# Mutations in a nanobody modelled against a DUF6314 protein

An arginine, paired with a lysine in a positively charged loop, is the most distinctive residue of the site examined on this DUF6314 domain-containing protein from Alteromonadaceae. Nearby strands carry a mixture of hydrophobic and polar side chains. The binder is a 125-residue nanobody. Every structure and outcome here comes from computation, with no experimental measurement of binding.

Target sequence: MNSNNSTGRDLETAATSGNGSPSCLEDFVGAWQLNRQILQSSGEAFLFKGQANFTWSDSHLLYHESGLVTAPDGRALQAERTYLWRQQASGKIDVLFDDNRYFHTFSTAEPRAEHLCGDDHYVVNYVIDHWPRWESTWQVTGPRKDYKMISLYQRA

Starting nanobody: DVQLVESGGGLVQPGGSLRLSCAASGRTLSSDDMGWFRQAPGKAREFVVAISSGGTTYDAVSLEGRFTISRDNAKNTVYLQINSLRPEDTAVYYCASEPLIDFGLILYDEAFRYWGQGTLVTVSS

Co-folded model of the target and the binder:
């Protein structure tokens, strides 16, 4: 009879049970390693390696990412982007561009959103059930766009 | 209809400077990501510099900081300042805009929806 099985299973169950998702905006605060792929329909990929930071600014989080993009032909670009994240009273999370224009809204219960930008259609899915590791996947389609962007986040 | 119109091209001496302008109509550029590209005769169009809607600039490392983008939202205009001009900078320069450019694609002209017709810069002694 192995009594340690109960302890090991309890730890594995706790590691895989209801503590695997964020519950509020505060859970995102801090620094993240960010690795991204942008997969073109041709099979070519752009790679990004860098970091993201969520810091409080009054009632919203300032999201700032920065890093190095490497194109399929080896050209490199230092790049960065800023968004604002805020939580509604309902618990939903709004993501805004850094000039306060609306981008999209998601929730931990329904971690999917859409954004229309002219004839281009952006669909994001957040994978947040292995917290604190999480990811976002954008599928982008339009007259001139057909690609998938996968961003993987880990605590820094 | 959206129009981007470049101006300011011309003949310049090596070592000189030139300022290109890109004026827009039919769309307010304050929310767009903007870029400058150039195409030398017989070459592919190449990325020069870009600016995000939030004001972050992106420079091609190979151009050694000689190209500076700026924006005047009140005039709905984007500028390209070119310094220390060299004969290899001879090209048609194009302004481009995109309401939302994905982070890693800014180097590629396919990421930009709207384009001007270009302005020629010639650098010769």
């Amino acid at each position: 009879m192995n009594s340690n099985n109960s302890t090991g299973r309890d730890l594995e169950t706790a590691a895989t049970s209801g503590n695997g998702s964020p519950s509020c905006l505060e859970d995102f605060v801090g620094a993240w390693q960010l690795n991204r792929q942008i997969l073109q329909s041709s099979g070519e990929a752009f790679l990004f390696k860098g970091q993201a930071n969520f810091t409080w600014s009054d009632s919203h989080l300032l999201y700032h990412e920065s890093g190095l993009v490497t194109a399929p032909d080896g050209r490199a670009l230092q790049a960065e982007r800023t968004y604002l994240w805020r939580q509604q009273a309902s618990g939903k999370i709004d993501v805004l561009f850094d000039d306060n224009r609306y981008f999209h809204t998601f929730s931990t219960a329904e971690p999917r959103a859409e954004h229309l930008c002219g004839d281009d259609h952006y669909v994001v899915n957040y994978v947040i059930d292995h917290w604190p590791r999480w990811e976002s996947t954008w599928q982008v389609t339009g007259p001139r766009k057909d690609y998938k962007m996968i961003s993987l986040y880990q605590r820094a | 209809d959206v129009q981007l119109v470049e101006s300011g091209g011309g003949l310049v001496q090596p070592g000189g400077s030139l300022r290109l302008s890109c004026a827009a109509s039919g769309r307010t550029l304050s929310s767009d990501d903007m870029g400058w590209f150039r195409q030398a005769p017989g070459k592919a169009r190449e990325f020069v510099v870009a600016i995000s809607s939030g004001g972050t600039t992106y420079d091609a490392v190979s151009l050694e900081g000689r190209f500076t983008i700026s924006r005047d939202n009140a005039k709905n205009t984007v500028y390209l300042q070119i310094n220390s001009l060299r004969p290899e900078d001879t090209a048609v320069y194009y302004c481009a805009s995109e309401p939302l450019i994905d982070f890693g694609l800014i180097l590629y002209d396919e990421a930009f929806r709207y384009w001007g017709q270009g302005t020629l810069v010639t650098v010769s002694s």

Residues are numbered sequentially along each chain, not by an antibody scheme. In the starting model, the nanobody's third binding loop, CDR3, reaches from target Arg144 and Lys145 to Gln40, Phe46 and Leu77, while CDR2 lies against target Ala79 and Glu80. All mutations are in the nanobody, and each step is made from, and compared with, the best design so far.

Step 1. P99G+F103G, both in CDR3, is computed to be strongly favorable. Pro99 only grazes target Cys117, and Gly99 similarly grazes Lys145. Phe103 rests on target Arg81, whereas Gly103 forms a backbone hydrogen bond with Gln40. The pose shifts: binder Glu98 exchanges its salt bridge with target Arg144 for a backbone hydrogen bond, and binder Leu100 settles against Arg144 and Lys145. Binder Thr56 and Leu105 leave target Glu80 and Tyr147, respectively. The glycines may allow a loop shape that proline and phenylalanine exclude, although their contributions cannot be separated. Both are carried forward.

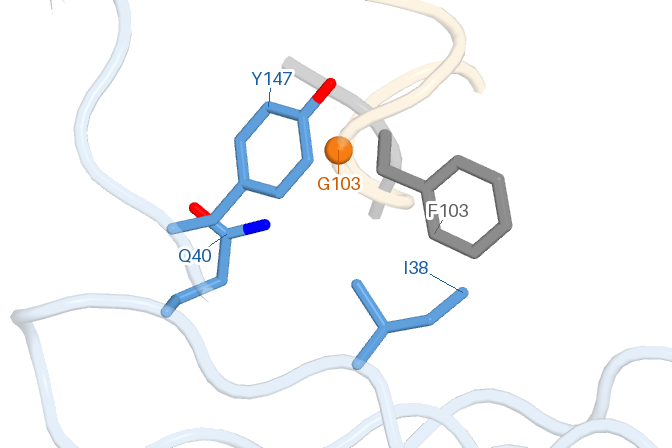
F103G near target Ile38, Gln40 and Tyr147, with the old binder laid onto the new pose, the old side chain gray, the new one orange and target residues blue. Dashes in these pictures mark polar contacts in a single prediction; the text follows the consensus of the predictions, so the two can differ.

Step 2. With D33R+L105I+F112L, the modelled interface deteriorates sharply. No reliable pose is obtained, so only the former contacts are known. Asp33 in CDR1 lies at the edge of target Lys145. In CDR3, Leu105 packs against target Gln40 and Phe46, and Phe112 brushes Arg144. An arginine beside the positive loop could be repelled, and isoleucine's branch near the backbone could fit poorly, but neither effect is isolated. The variant is discarded.

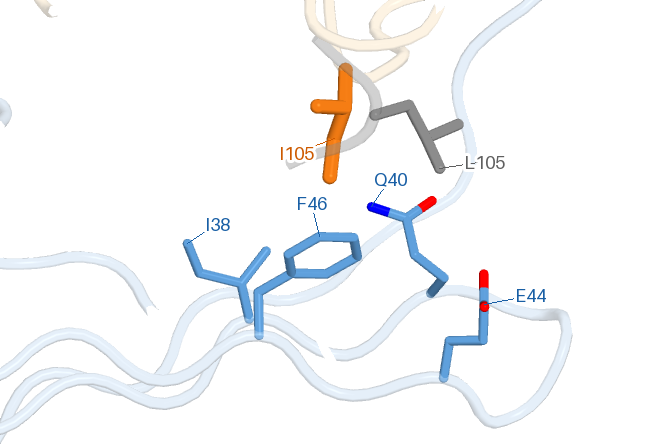
L105I near target Ile38, Gln40, Glu44 and Phe46, with the variant laid onto the earlier design's pose.

Step 3. T56S+A111D is expected to help. In CDR2, serine packs against target Arg81 just as threonine does. In CDR3, Ala111 makes a backbone hydrogen bond with target Arg144, which Asp111 only skims. These contacts do not explain the gain, though an extra negative charge may suit the positive loop. This variant becomes the best design so far.

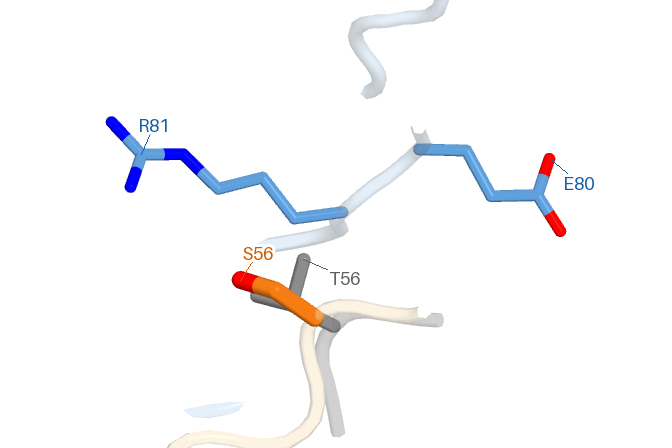
T56S beside target Glu80 and Arg81.

Step 4. D33E+G103A is computed to be highly unfavorable. Asp33, which by now forms a salt bridge with target Lys145, gives way to a glutamate with no stable partner. Ala103 loses the glycine's backbone hydrogen bond to target Gln40, and binder Leu105 also leaves Gln40. Each mutation adds only one carbon, which suggests that the reach of the acid, the backbone freedom at 103, or both are tightly constrained. Asp33 and Gly103 stay.

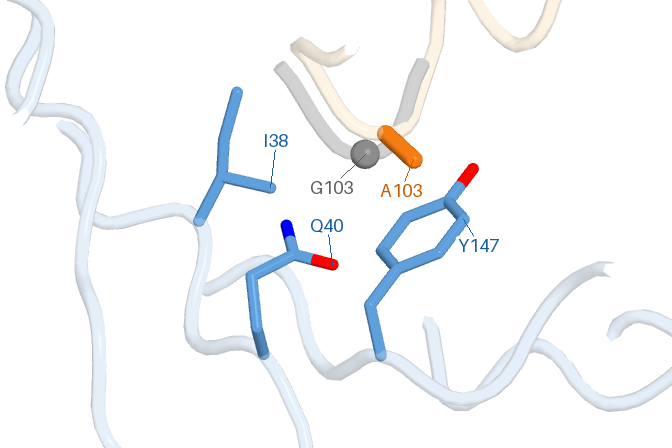
G103A near target Ile38, Gln40 and Tyr147.

Step 5. S56H+D59T+E110W is expected to hurt severely, and the variant cannot be placed on the target with confidence. Beforehand, CDR2 packs Ser56 on target Arg81 and pairs the backbone of Asp59 with that of target Gln78, while Glu110 in CDR3 lightly touches Arg144. Removing two acids and adding two bulky rings could disturb either region. None of the three is retained.

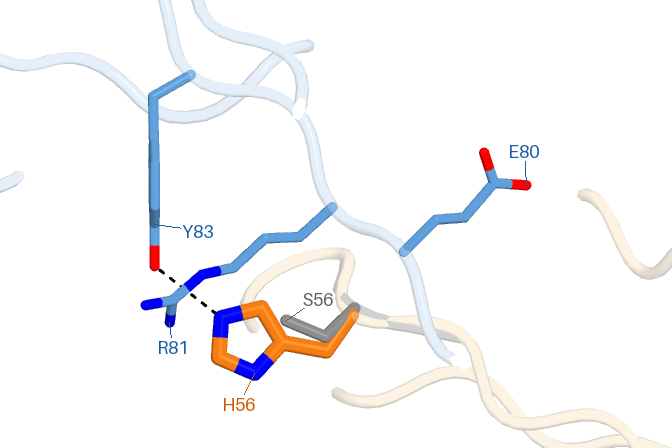
S56H with target Glu80, Arg81 and Tyr83.

Step 6. S31T+L100I+L107V leaves the modelled interface about as good as before. Neither residue at CDR1 position 31 has a lasting target contact. In CDR3, Leu100 packs on target Arg144, and Ile100 on both Arg144 and Lys145. Val107 keeps the leucine's packing on target Arg75 and Leu77 and adds a backbone hydrogen bond to Arg75. These similar side chains appear to be tolerated, but the added contacts bring no net gain and the set is not adopted.

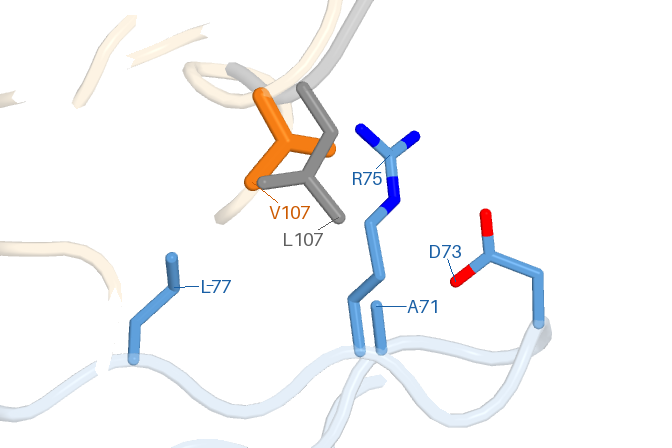
L107V among target Ala71, Asp73, Arg75 and Leu77.

Step 7. For L100W+G104V+D111S, all in CDR3, the computed effect is unfavorable. Trp100 leaves target Arg144 for Lys145 and Tyr147. Val104 packs on target Ile38, Phe46 and Val69, where glycine only skirts the first two. Ser111 turns a faint contact with target Arg144 into a backbone hydrogen bond. The richer contacts do not account for the decline, which might reflect added bulk, lost flexibility or the missing negative charge. The best design so far stands.

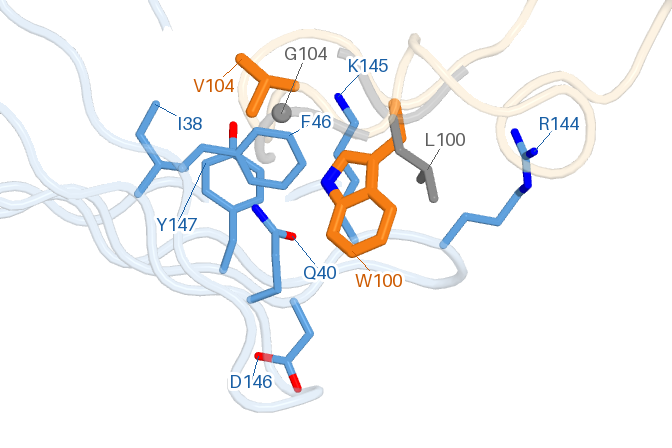
L100W+G104V with target Ile38, Gln40, Phe46, Arg144, Lys145, Asp146 and Tyr147.

Step 8. The modelled interface deteriorates with S30G+Y58W. Ser30 in CDR1 has no steady partner, and Gly30 only approaches target Arg101. In CDR2, Trp58 covers target Leu77 and Ala79 as tyrosine does, while binder Leu100 loses its packing on Arg144. The larger ring gains no new partner and may nudge the binder out of position, although the glycine could also contribute. Both are dropped.

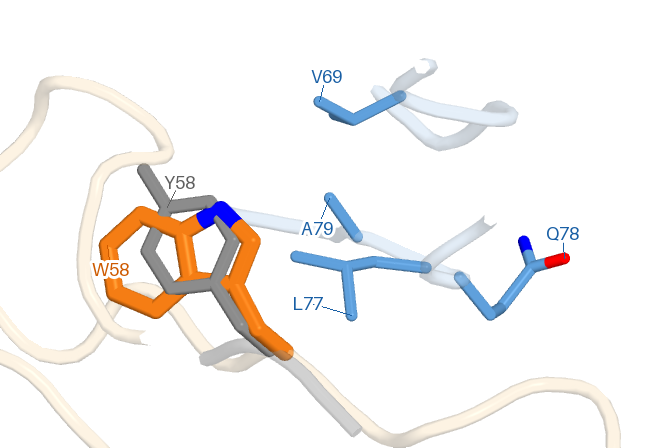
Y58W beside target Val69, Leu77, Gln78 and Ala79.

Step 9. S53T+S56H+G99H carries a large predicted penalty. In CDR2, Thr53 loses the serine's backbone hydrogen bond to target Arg101. His56 keeps the packing on target Arg81 and both packs and hydrogen-bonds with Tyr83. In CDR3, Gly99 grazes target Arg144 and Lys145, whereas His99 grazes Cys117, Asp120 and Lys145. Binder Leu105 gains target Ile38, but binder Glu98 and Leu100 both release Arg144. A side chain at 99 may pry this segment away from the arginine. The variant is set aside.

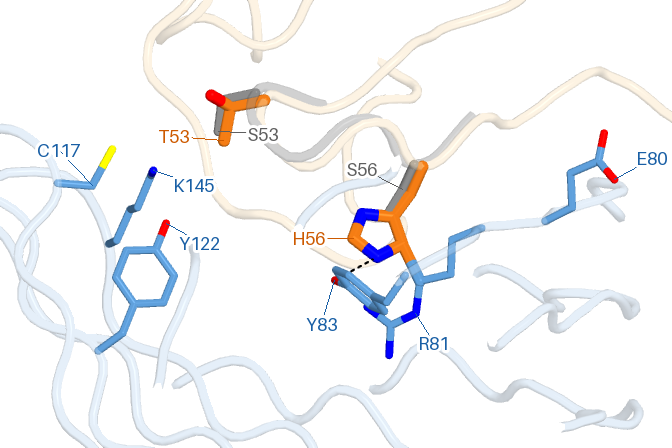
S56H+S53T with target Glu80, Arg81, Tyr83, Cys117, Tyr122 and Lys145.

Step 10. S31T+F112Y is computed to be roughly neutral. Position 31 again makes no stable contact, and Tyr112 gives up the phenylalanine's marginal touch on target Arg144. Both seem peripheral in this model, and the best design so far is unchanged.

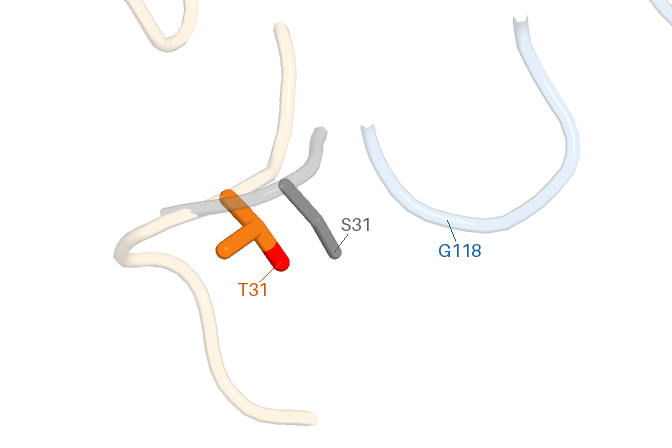
S31T near target Gly118.

Step 11. Y108G+F112G makes little predicted difference. Gly108 loses the tyrosine's hydrogen bond to target Asp73, and Gly112 remains at the fringe of Arg144. Since two aromatic rings leave CDR3 without clear cost, neither appears essential here. The glycines are not carried forward.

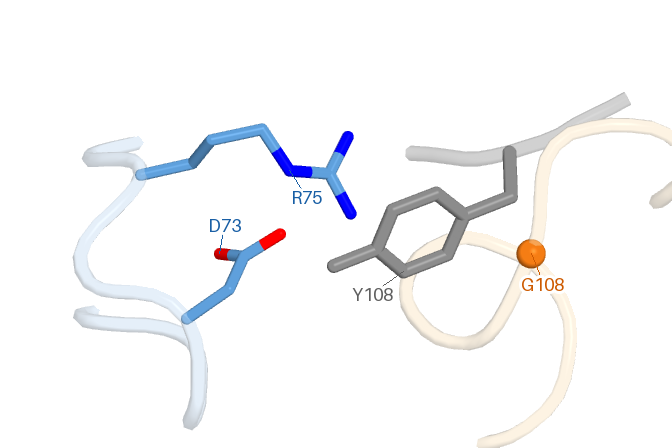
Y108G near target Asp73 and Arg75.

Step 12. G99L+Y108F is expected to hurt greatly. Leu99 trades the glycine's light contacts with target Arg144 and Lys145 for one with Cys117. Phe108, lacking the hydroxyl, leaves target Asp73 and packs on Phe46. The pose shifts, and binder Leu100 moves from target Arg144 to Phe97 and Cys117. Binder Glu98 loses its hydrogen bond to Arg144 and nears the like-charged target Asp120. The resemblance to step 9 points toward position 99, without excluding Phe108. Neither mutation is kept.

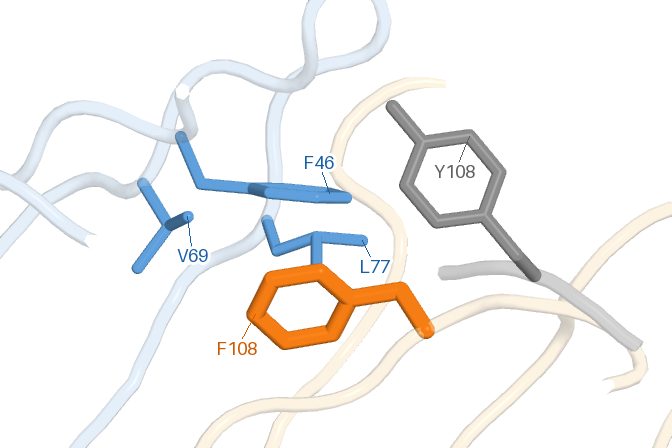
Y108F near target Phe46, Val69 and Leu77, with the old binder laid onto the new pose.

Step 13. Under Y58R+Y108F, the modelled interface deteriorates markedly. Tyr58 packs on target Leu77 and Ala79, whereas Arg58 holds only Ala79 and brings a positive charge close to target Arg81. Phe108 again exchanges target Asp73 for Phe46, and binder Leu105 loses its own packing there. Repulsion and reduced hydrophobic cover at 58 are plausible causes, as is competition from Phe108. Both tyrosines remain.

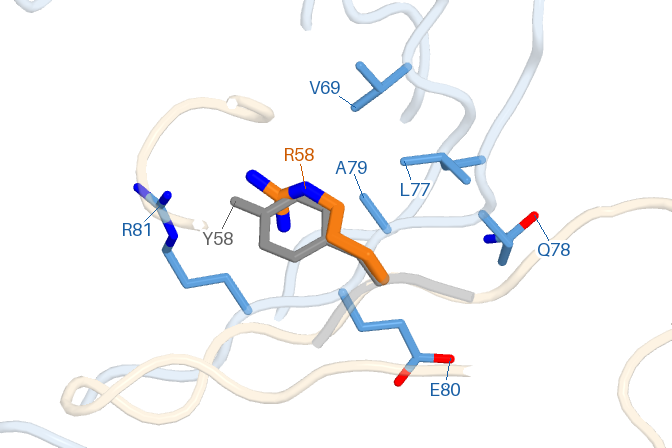
Y58R with target Val69, Leu77, Gln78, Ala79, Glu80 and Arg81.

Step 14. G99A+R113Q, both in CDR3, is computed to be very unfavorable. Ala99 has none of the glycine's light target contacts, and Gln113 brushes target Arg144 as arginine does. Binder Leu107 and Tyr108 gain packing on target Phe46, but binder Glu98 and Leu100 once more lose Arg144. Histidine, leucine and alanine at 99 all accompany this loss, suggesting that even a methyl group disturbs the loop, though none is tested alone. The variant is not adopted.

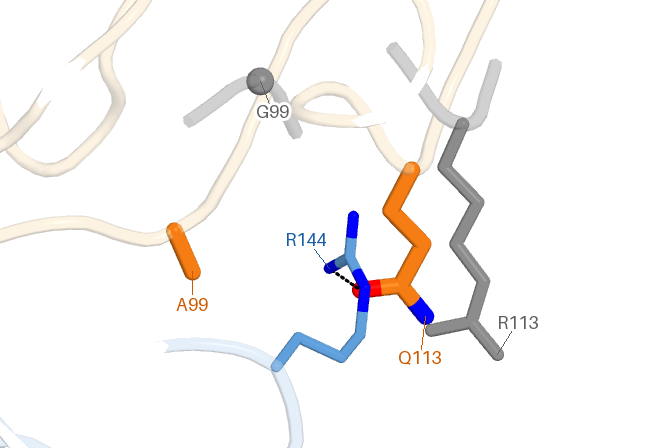
R113Q+G99A near target Arg144.

Step 15. With L100I+F112Y, the modelled interface improves. Leu100 packs on target Arg144, while Ile100 also reaches Lys145 and Tyr147. Tyr112 loses the phenylalanine's slight contact with Arg144. Binder Tyr58 gains target Val69, and binder Leu105 leaves Phe46. Isoleucine may fit well against the tyrosine ring and the hydrocarbon stems of the basic residues. However, each mutation also appears in a neutral set (steps 6 and 10), so the benefit may depend on context. Both are carried forward.

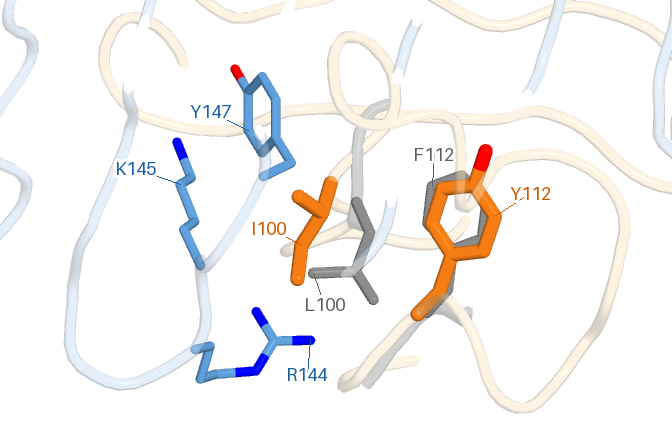
L100I+F112Y with target Arg144, Lys145 and Tyr147.

Step 16. S31T+I101V+I106A is expected to help. Thr31 packs on target Cys117 and Gly118, where serine has no steady contact. In CDR3, neither residue at 101 engages the target, and Ala106 only skims Leu77, on which Ile106 packs. Binder Asp33 regains its salt bridge with target Lys145, and binder Tyr58 and Leu105 return to Leu77 and Phe46, respectively. Binder Ile100 loses target Arg144, and binder Tyr108 loses Asp73. S31T makes no such contacts in earlier steps, so the smaller CDR3 side chains may let the binder settle differently. All three are retained.

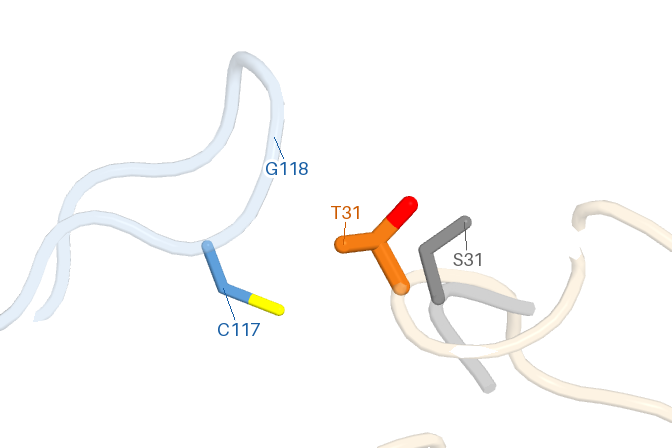
S31T beside target Cys117 and Gly118.

The design from step 16 is the best overall. It carries S31T+T56S+P99G+L100I+I101V+F103G+I106A+A111D+F112Y, has a confidently modelled interface, and is predicted to be far better than the start.

Final nanobody: DVQLVESGGGLVQPGGSLRLSCAASGRTLSTDDMGWFRQAPGKAREFVVAISSGGSTYDAVSLEGRFTISRDNAKNTVYLQINSLRPEDTAVYYCASEGIVDGGLALYDEDYRYWGQGTLVTVSS

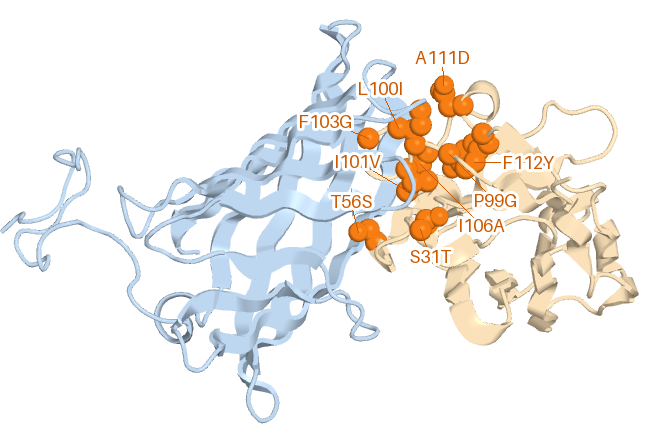
The final complex, with the target pale blue, the binder pale orange and side chains that differ from the start as orange spheres.

At the target's positive loop, the predictions favor a short acid, binder Asp33, opposite Lys145, and a medium-sized hydrophobic residue, binder Ile100, against Lys145 and Tyr147. Binder Glu98 and Asp111 hold target Arg144 through backbone hydrogen bonds. Glycine is preferred at binder positions 99 and 103, apparently preserving the CDR3 shape that reaches both Arg144 and Gln40.

On the strands, the models favor hydrophobic cover: binder Leu105 on target Gln40 and Phe46, and binder Phe47, Tyr58 and Leu107 around target Leu77. Binder Thr57, Asp59 and Val61 pair their backbones with target Glu80, Gln78 and Ala76. Target Arg81 takes hydrogen bonds from binder Ser56 and Tyr58 and a salt bridge from binder Asp102, while binder Ser30 and Ser53 make backbone hydrogen bonds with target Arg101.

The predictions disfavor variants with any side chain tried at binder position 99 or 103, arginine at 33 or 58, histidine at 56, tryptophan at 58 or 100, or phenylalanine at 108. Because every step combines mutations, these individual preferences remain inferences.